# Mutations in a minibinder against a frog cadherin-like protein

The target is blastomere cadherin-like isoform X1 from the frog Dendropsophus ebraccatus, and the sequence used may represent a single domain.

Target sequence: MRFCNFPLFILVVKVSSLVSEDQQQCQAGFSEQRYAFTVNRKFLERGRIIGKVSFTSCSANNRALYSPDDTRFRVFSDGKVTVKRQVTLHDGSVSFVLNAWDVKGTRHSVPIFVWNEKEQQAVDQSLGKP

The binding site combines strands bearing hydrophobic side chains with loops rich in polar groups. The binder is a helical, 78-residue miniprotein.

Starting sequence: NEEEEEEEDEAAEENLSEAEREHMVEFIKNIIRRMMRENGLKPLSEARIERIARRMLRKFGDEAVDGVEEFIKRLASQ

In silico complex, binder last:
Amino acid sequence: MRFCNFPLFILVVKVSSLVSEDQQQCQAGFSEQRYAFTVNRKFLERGRIIGKVSFTSCSANNRALYSPDDTRFRVFSDGKVTVKRQVTLHDGSVSFVLNAWDVKGTRHSVPIFVWNEKEQQAVDQSLGKP
Amino acid sequence: NEEEEEEEDEAAEENLSEAEREHMVEFIKNIIRRMMRENGLKPLSEARIERIARRMLRKFGDEAVDGVEEFIKRLASQ
Repeated sequence: MRFCNFPLFILVVKVSSLVSEDQQQCQAGFSEQRYAFTVNRKFLERGRIIGKVSFTSCSANNRALYSPDDTRFRVFSDGKVTVKRQVTLHDGSVSFVLNAWDVKGTRHSVPIFVWNEKEQQAVDQSLGKP
Repeated sequence: NEEEEEEEDEAAEENLSEAEREHMVEFIKNIIRRMMRENGLKPLSEARIERIARRMLRKFGDEAVDGVEEFIKRLASQ
């Protein structure tokens, strides 16, 4: 009869659990699968702060390098999303893909949506029925 | 500190400590190496990679990847 598995297995599992919590492994990525930012008007002037993304780059200071596929936007190394050139939300919204690179140079992508909150309410009423 | 006037050059250089700047240079070097492999390009020497990375940080700051992508596209199209 071989019952030594249970005591040693349980002890090993406890130790492993404690160690895994202390290892602080870094998994790079965006905090969300998409970001939706709202603004309160149609016209977005240069320098306007739209919002902030949270990306884990696994670098020492958790700084990252970003590249939006819409050149009217700029994302600073701390994740602050800003307007680089003026934007008019003619259809009440704009969307683009934001790329970020982790410390190993791997690219991660997330969709960004920016809505005028007055247009957002109208769209939600037409699409999202209770 | 908010010198927000058209900070393309100054924000890139003056907002970083020396240690942060060197960290960003290493970061950009890794991106260059990765993009070159992904595009099937011959590796550049480490000295060239470093010169390019420092130029991208100096010229583009937080937008340095846009400069790298343009550089890589130009190489890949030759």

Binder helices 1 and 3 cover target Leu65 and Trp101, while the loop before helix 3 meets target Arg74, Phe76 and Lys84. All structures and changes in binding described here come from computation, without experimental confirmation. Each round mutates the template, meaning the best design so far.

## 1. Position 24

With glutamate in place of Met24, the modelled interaction gets weaker. This helix 1 residue still touches target Leu65 and gains a salt bridge to target Arg63, while binder Arg34 loses its packing against target Thr106. Placing a charge beside leucine may cost more than the bridge returns.

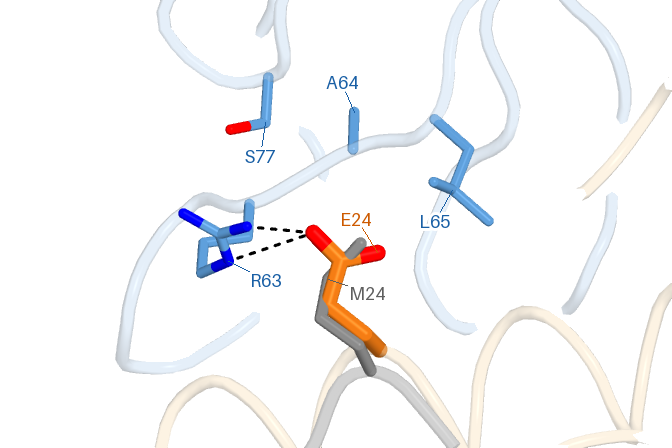
Glutamate in place of Met24 near target Arg63 and Leu65, with the old side chain gray, the new one orange and target residues blue. Throughout, dashed lines are the polar contacts of just the one model drawn; the description keeps to bonds found in a majority of the models.

## 2. Position 34

Lysine in place of Arg34 leaves the modelled interaction essentially unchanged. From helix 1, either residue lies against target Gly105 and Thr106 and hydrogen-bonds to the latter, suggesting that both long, basic side chains fit. The template keeps arginine.

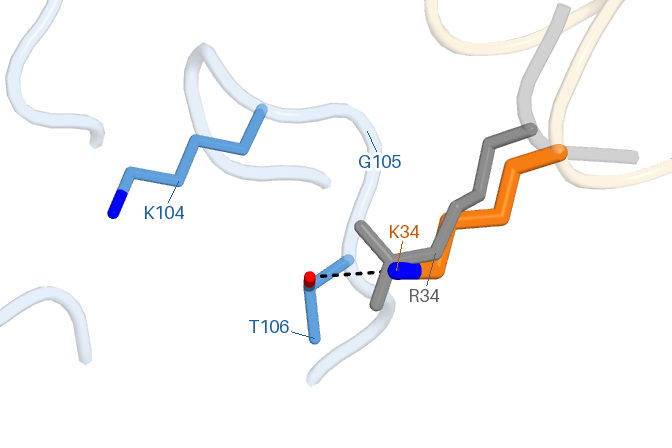
Lysine in place of Arg34, with target Gly105 and Thr106.

## 3. Positions 64 and 65

Phenylalanine in place of Ala64 and lysine in place of Val65, both in helix 3, weaken the modelled interaction. The binder shifts, with its Phe64 against target Leu65 and Ser67, and its Asn30 loses a hydrogen bond to the target backbone. Binder position 65 leaves target Leu65 and Trp101 for Thr71. Lysine may suit that hydrophobic patch poorly, but neither mutation is tested alone.

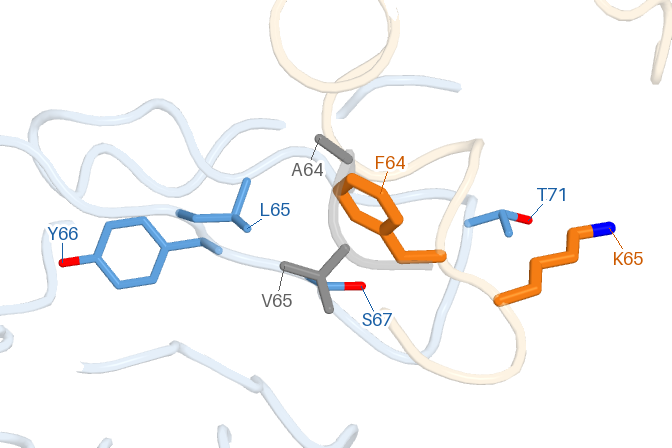
Phenylalanine in place of Ala64 and lysine in place of Val65 near target Leu65 and Thr71, with the old binder overlaid on the new pose.

## 4. Position 12

Leucine in place of Ala12 makes no appreciable difference to the modelled interaction. Alanine in this loop has no stable target contact, and leucine only grazes target Arg74, apparently too lightly to matter.

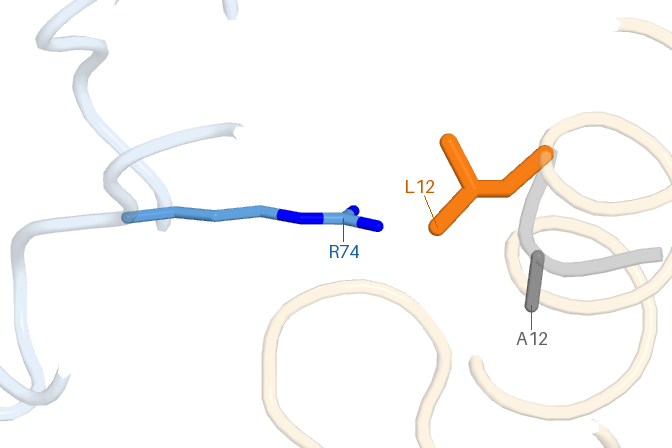
Leucine in place of Ala12, with target Arg74.

## 5. Positions 34 and 63

With histidine in place of Arg34 and aspartate in place of Glu63, the modelled interaction weakens. Histidine still touches target Gly105 but loses arginine's packing and hydrogen bond with Thr106. In the binder loop, aspartate retains the salt bridge to target Lys84 but not the packing against Arg74 and Lys84. Shorter reach at either position could be responsible.

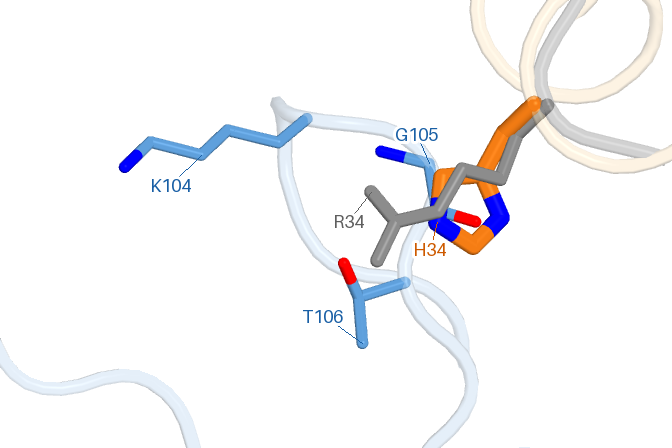
Histidine in place of Arg34, with target Gly105 and Thr106.

## 6. Positions 27 and 69

Lysine in place of Phe27 and methionine in place of Glu69 make the modelled interaction much stronger. In helix 1, phenylalanine rests on a mixed surface that includes target Ser57, Ser59, Leu65 and Trp101. Lysine instead hydrogen-bonds to both serines and the backbone of target Arg63.

In helix 3, glutamate brushes target Ser67 and Trp101, and methionine only Ser67. Lysine's pairing with the target's loop oxygens is therefore the likelier explanation, although its effect is not isolated. Both mutations enter the template.

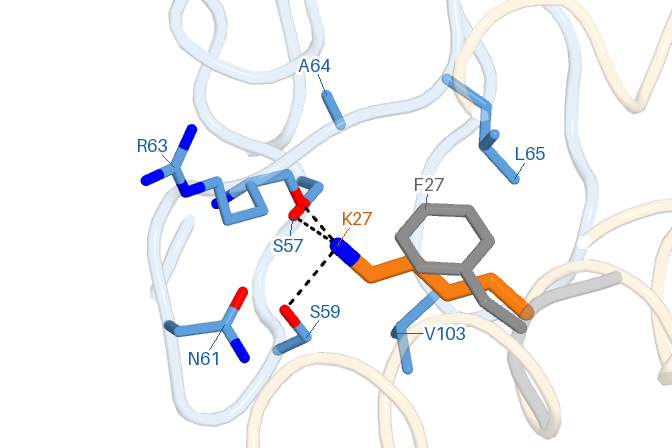
Lysine in place of Phe27, with target Ser57, Ser59 and Arg63.

## 7. Position 63

Aspartate in place of Glu63, now alone, gives a weaker modelled interaction. It keeps the salt bridge to target Lys84 and adds one to target Arg74, but binder Asp62 loses its own bridge to that arginine. The neighboring acids may be competing for a partner.

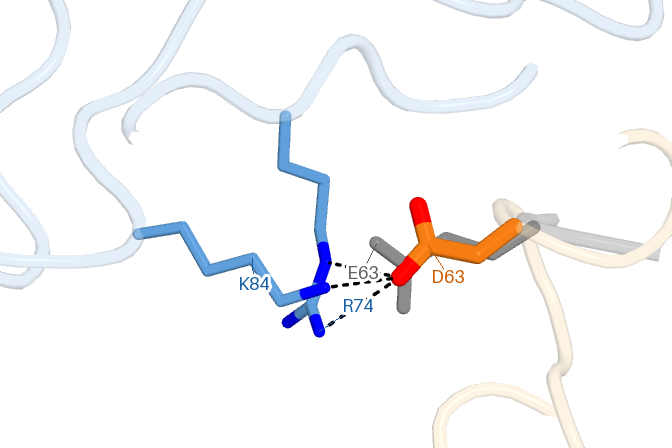
Aspartate in place of Glu63, with target Arg74 and Lys84.

## 8. Position 43

With methionine in place of Pro43, the modelled interaction stays about level. Neither residue makes lasting contact with the target from this loop, and the template retains proline.

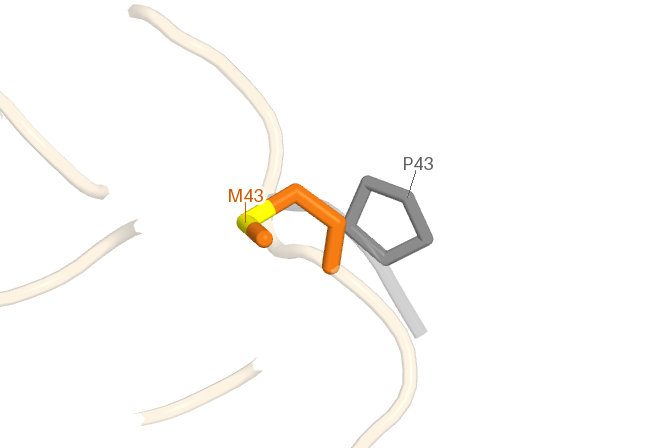
Methionine in place of Pro43, with no target residue near enough to show.

## 9. Positions 8 and 62

Aspartate in place of Glu8 and arginine in place of Asp62 weaken the modelled interaction sharply, leaving no reliable bound arrangement. In the template's loops, Glu8 has no stable target contact, whereas Asp62 pairs with target Arg74 and rests against Phe76. Charge repulsion from that arginine is a plausible cause, though the mutations are not separated.

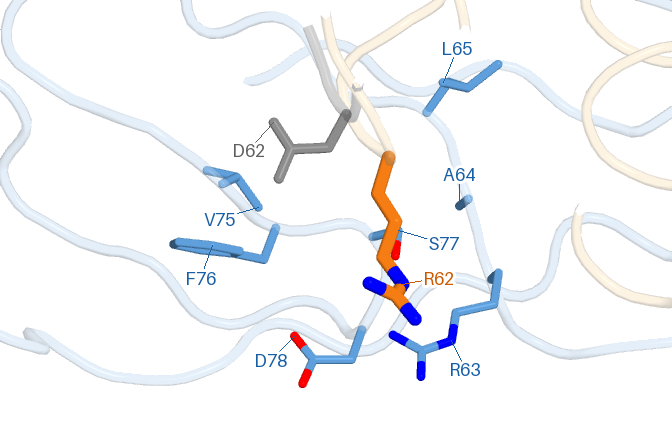
Arginine in place of Asp62, overlaid on the template's pose near target Phe76 and Ser77.

## 10. Position 65

Methionine in place of Val65 makes the modelled interaction weaker. Both residues sit against target Leu65 and Trp101, and binder Lys27 and Met69 even gain contacts. The contacts do not explain this result, though compact valine may simply fit better.

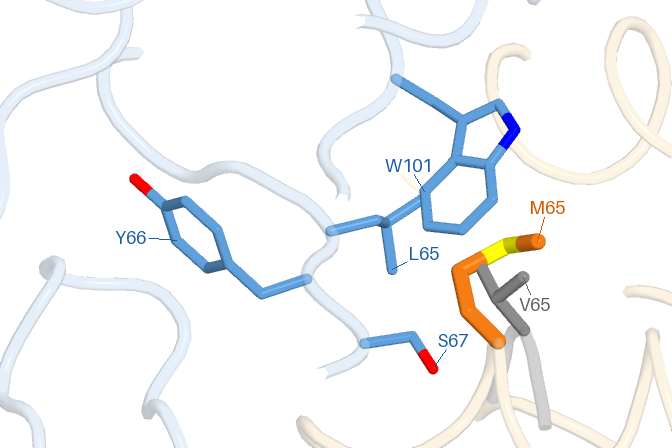
Methionine in place of Val65, with target Leu65 and Trp101.

## 11. Positions 31 and 62

With leucine in place of Ile31 and alanine in place of Asp62, the modelled interaction gets much weaker, and the binder's placement becomes uncertain. Alanine cannot form aspartate's salt bridge to target Arg74, while leucine reshapes a helix 1 side chain that meets target Trp101. Together with round 9, this suggests that binder Asp62 matters, without excluding an effect of leucine.

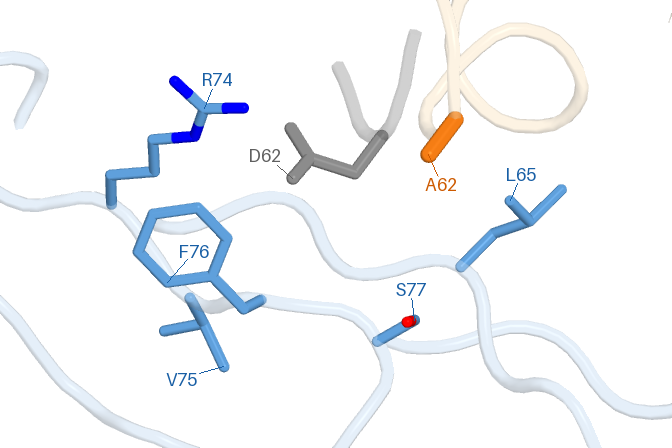
Alanine in place of Asp62, with target Arg74 and Phe76.

## 12. Position 73

Arginine in place of Lys73 has little effect on the modelled interaction and is not carried forward. The charge is conserved, and neither helix 3 side chain consistently reaches the target.

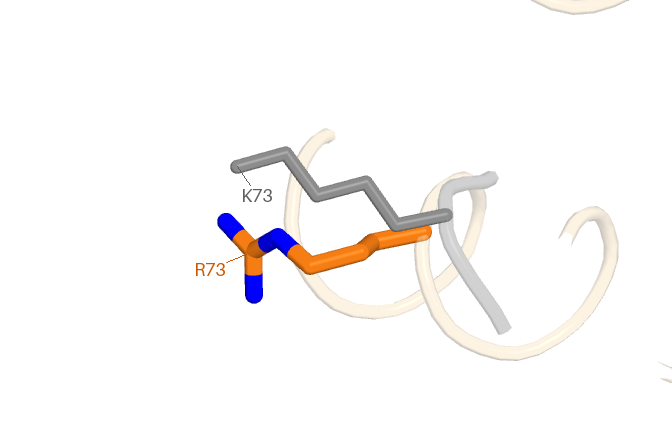
Arginine in place of Lys73, with no target residue close enough to appear.

## 13. Position 30

Leucine in place of Asn30 greatly weakens the modelled interaction. From helix 1, asparagine hydrogen-bonds to the backbone of target Val103 and lies against Lys104, whereas leucine merely skims Val103. Its side chain cannot form that hydrogen bond, which probably accounts for much of the loss.

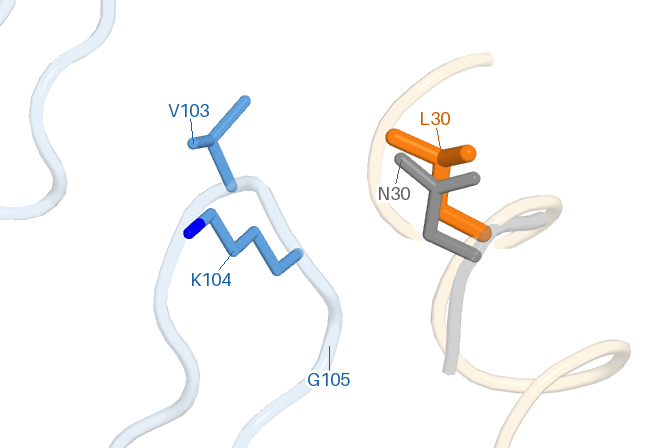
Leucine in place of Asn30, with target Val103 and Lys104.

## 14. Position 23

With asparagine in place of His23, the modelled interaction gets stronger. Histidine in helix 1 touches target Ala60 and hydrogen-bonds to Asn61. Asparagine bonds instead to target Ser59, also a partner of binder Lys27. The smaller amide may fit this polar loop better, and it joins the template.

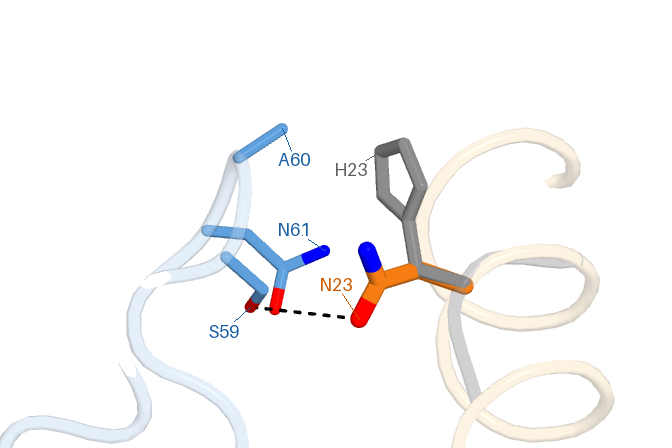
Asparagine in place of His23, with target Ser59, Ala60 and Asn61.

## 15. Positions 12 and 63

Combining leucine in place of Ala12 with aspartate in place of Glu63 yields a weaker modelled interaction. Leucine loses alanine's faint contact with target Phe76. The acid switches from target Lys84 to Arg74, and binder Asp62 again loses its salt bridge. Rounds 4 and 7 point to aspartate as the likely cause.

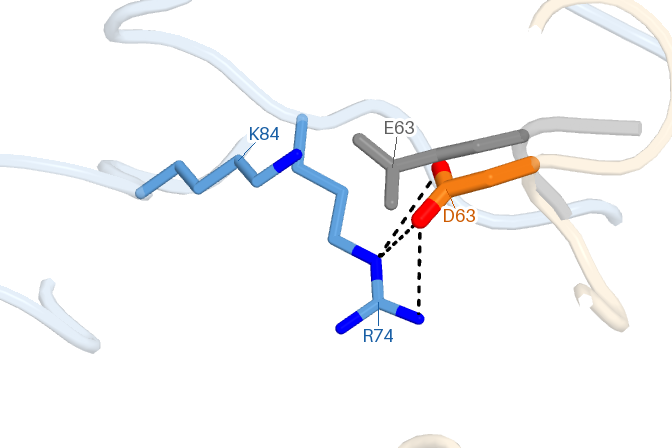
Aspartate in place of Glu63, beside target Arg74 and Lys84.

## 16. Positions 16 and 28

Asparagine in place of Leu16 and glutamine in place of Ile28 leave the modelled interaction far weaker, with no dependable binding geometry. In the template, loop residue Leu16 leans on target Arg63, and Ile28 in helix 1 covers target Leu65. Polar amides probably replace this packing poorly, but their separate effects are unknown.

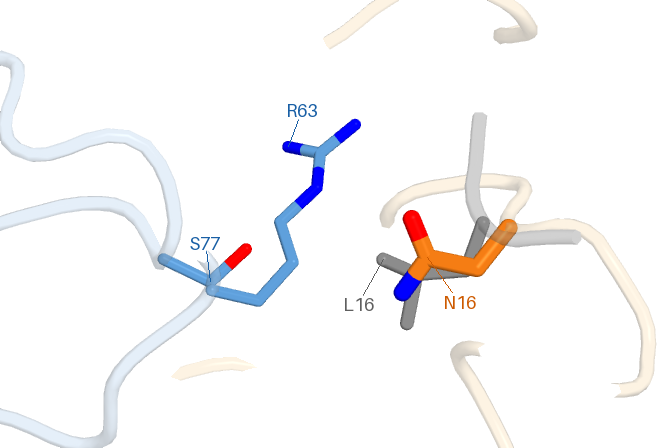
Asparagine in place of Leu16, overlaid on the template's pose near target Arg63 and Ser77.

## The final design and what the target favors

The best design carries asparagine in place of His23, lysine in place of Phe27 and methionine in place of Glu69. Its modelled interaction is much stronger than the starting design's, and its interface is confidently predicted.

Final sequence: NEEEEEEEDEAAEENLSEAERENMVEKIKNIIRRMMRENGLKPLSEARIERIARRMLRKFGDEAVDGVMEFIKRLASQ

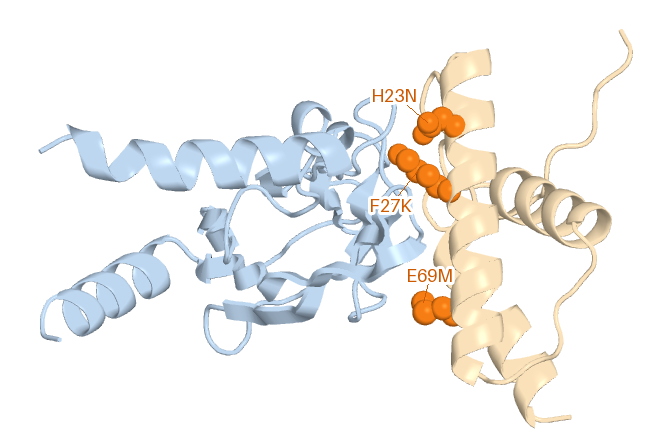
The final complex, with the target pale blue, the binder pale orange and side chains that differ from the start as orange spheres.

Facing the target's loops, the predictions favor hydrogen-bonding side chains along binder helix 1: Asn23 and Lys27 toward the serines, Asn30 toward the backbone of target Val103, and arginine or lysine at position 34 toward target Thr106. Over target Leu65 and Trp101, they favor a hydrophobic surface formed by binder Met24, Ile28, Ile31, Met35 and a compact Val65. Around this patch, binder Glu20, Asp62 and Glu63 pair with target Arg63, Arg74 and Lys84, respectively. Binder Leu16 also rests against target Arg63, and binder Asp66 hydrogen-bonds to target Ser67.

In the binder, the predictions disfavor glutamate at position 24, leucine at 30, the shorter acid at 63 and longer side chains at 65. Paired mutations also caution against removing the acid at 62 or making positions 16 and 28 polar. The mutations tried at peripheral positions 12, 43 and 73 offer no predicted gain.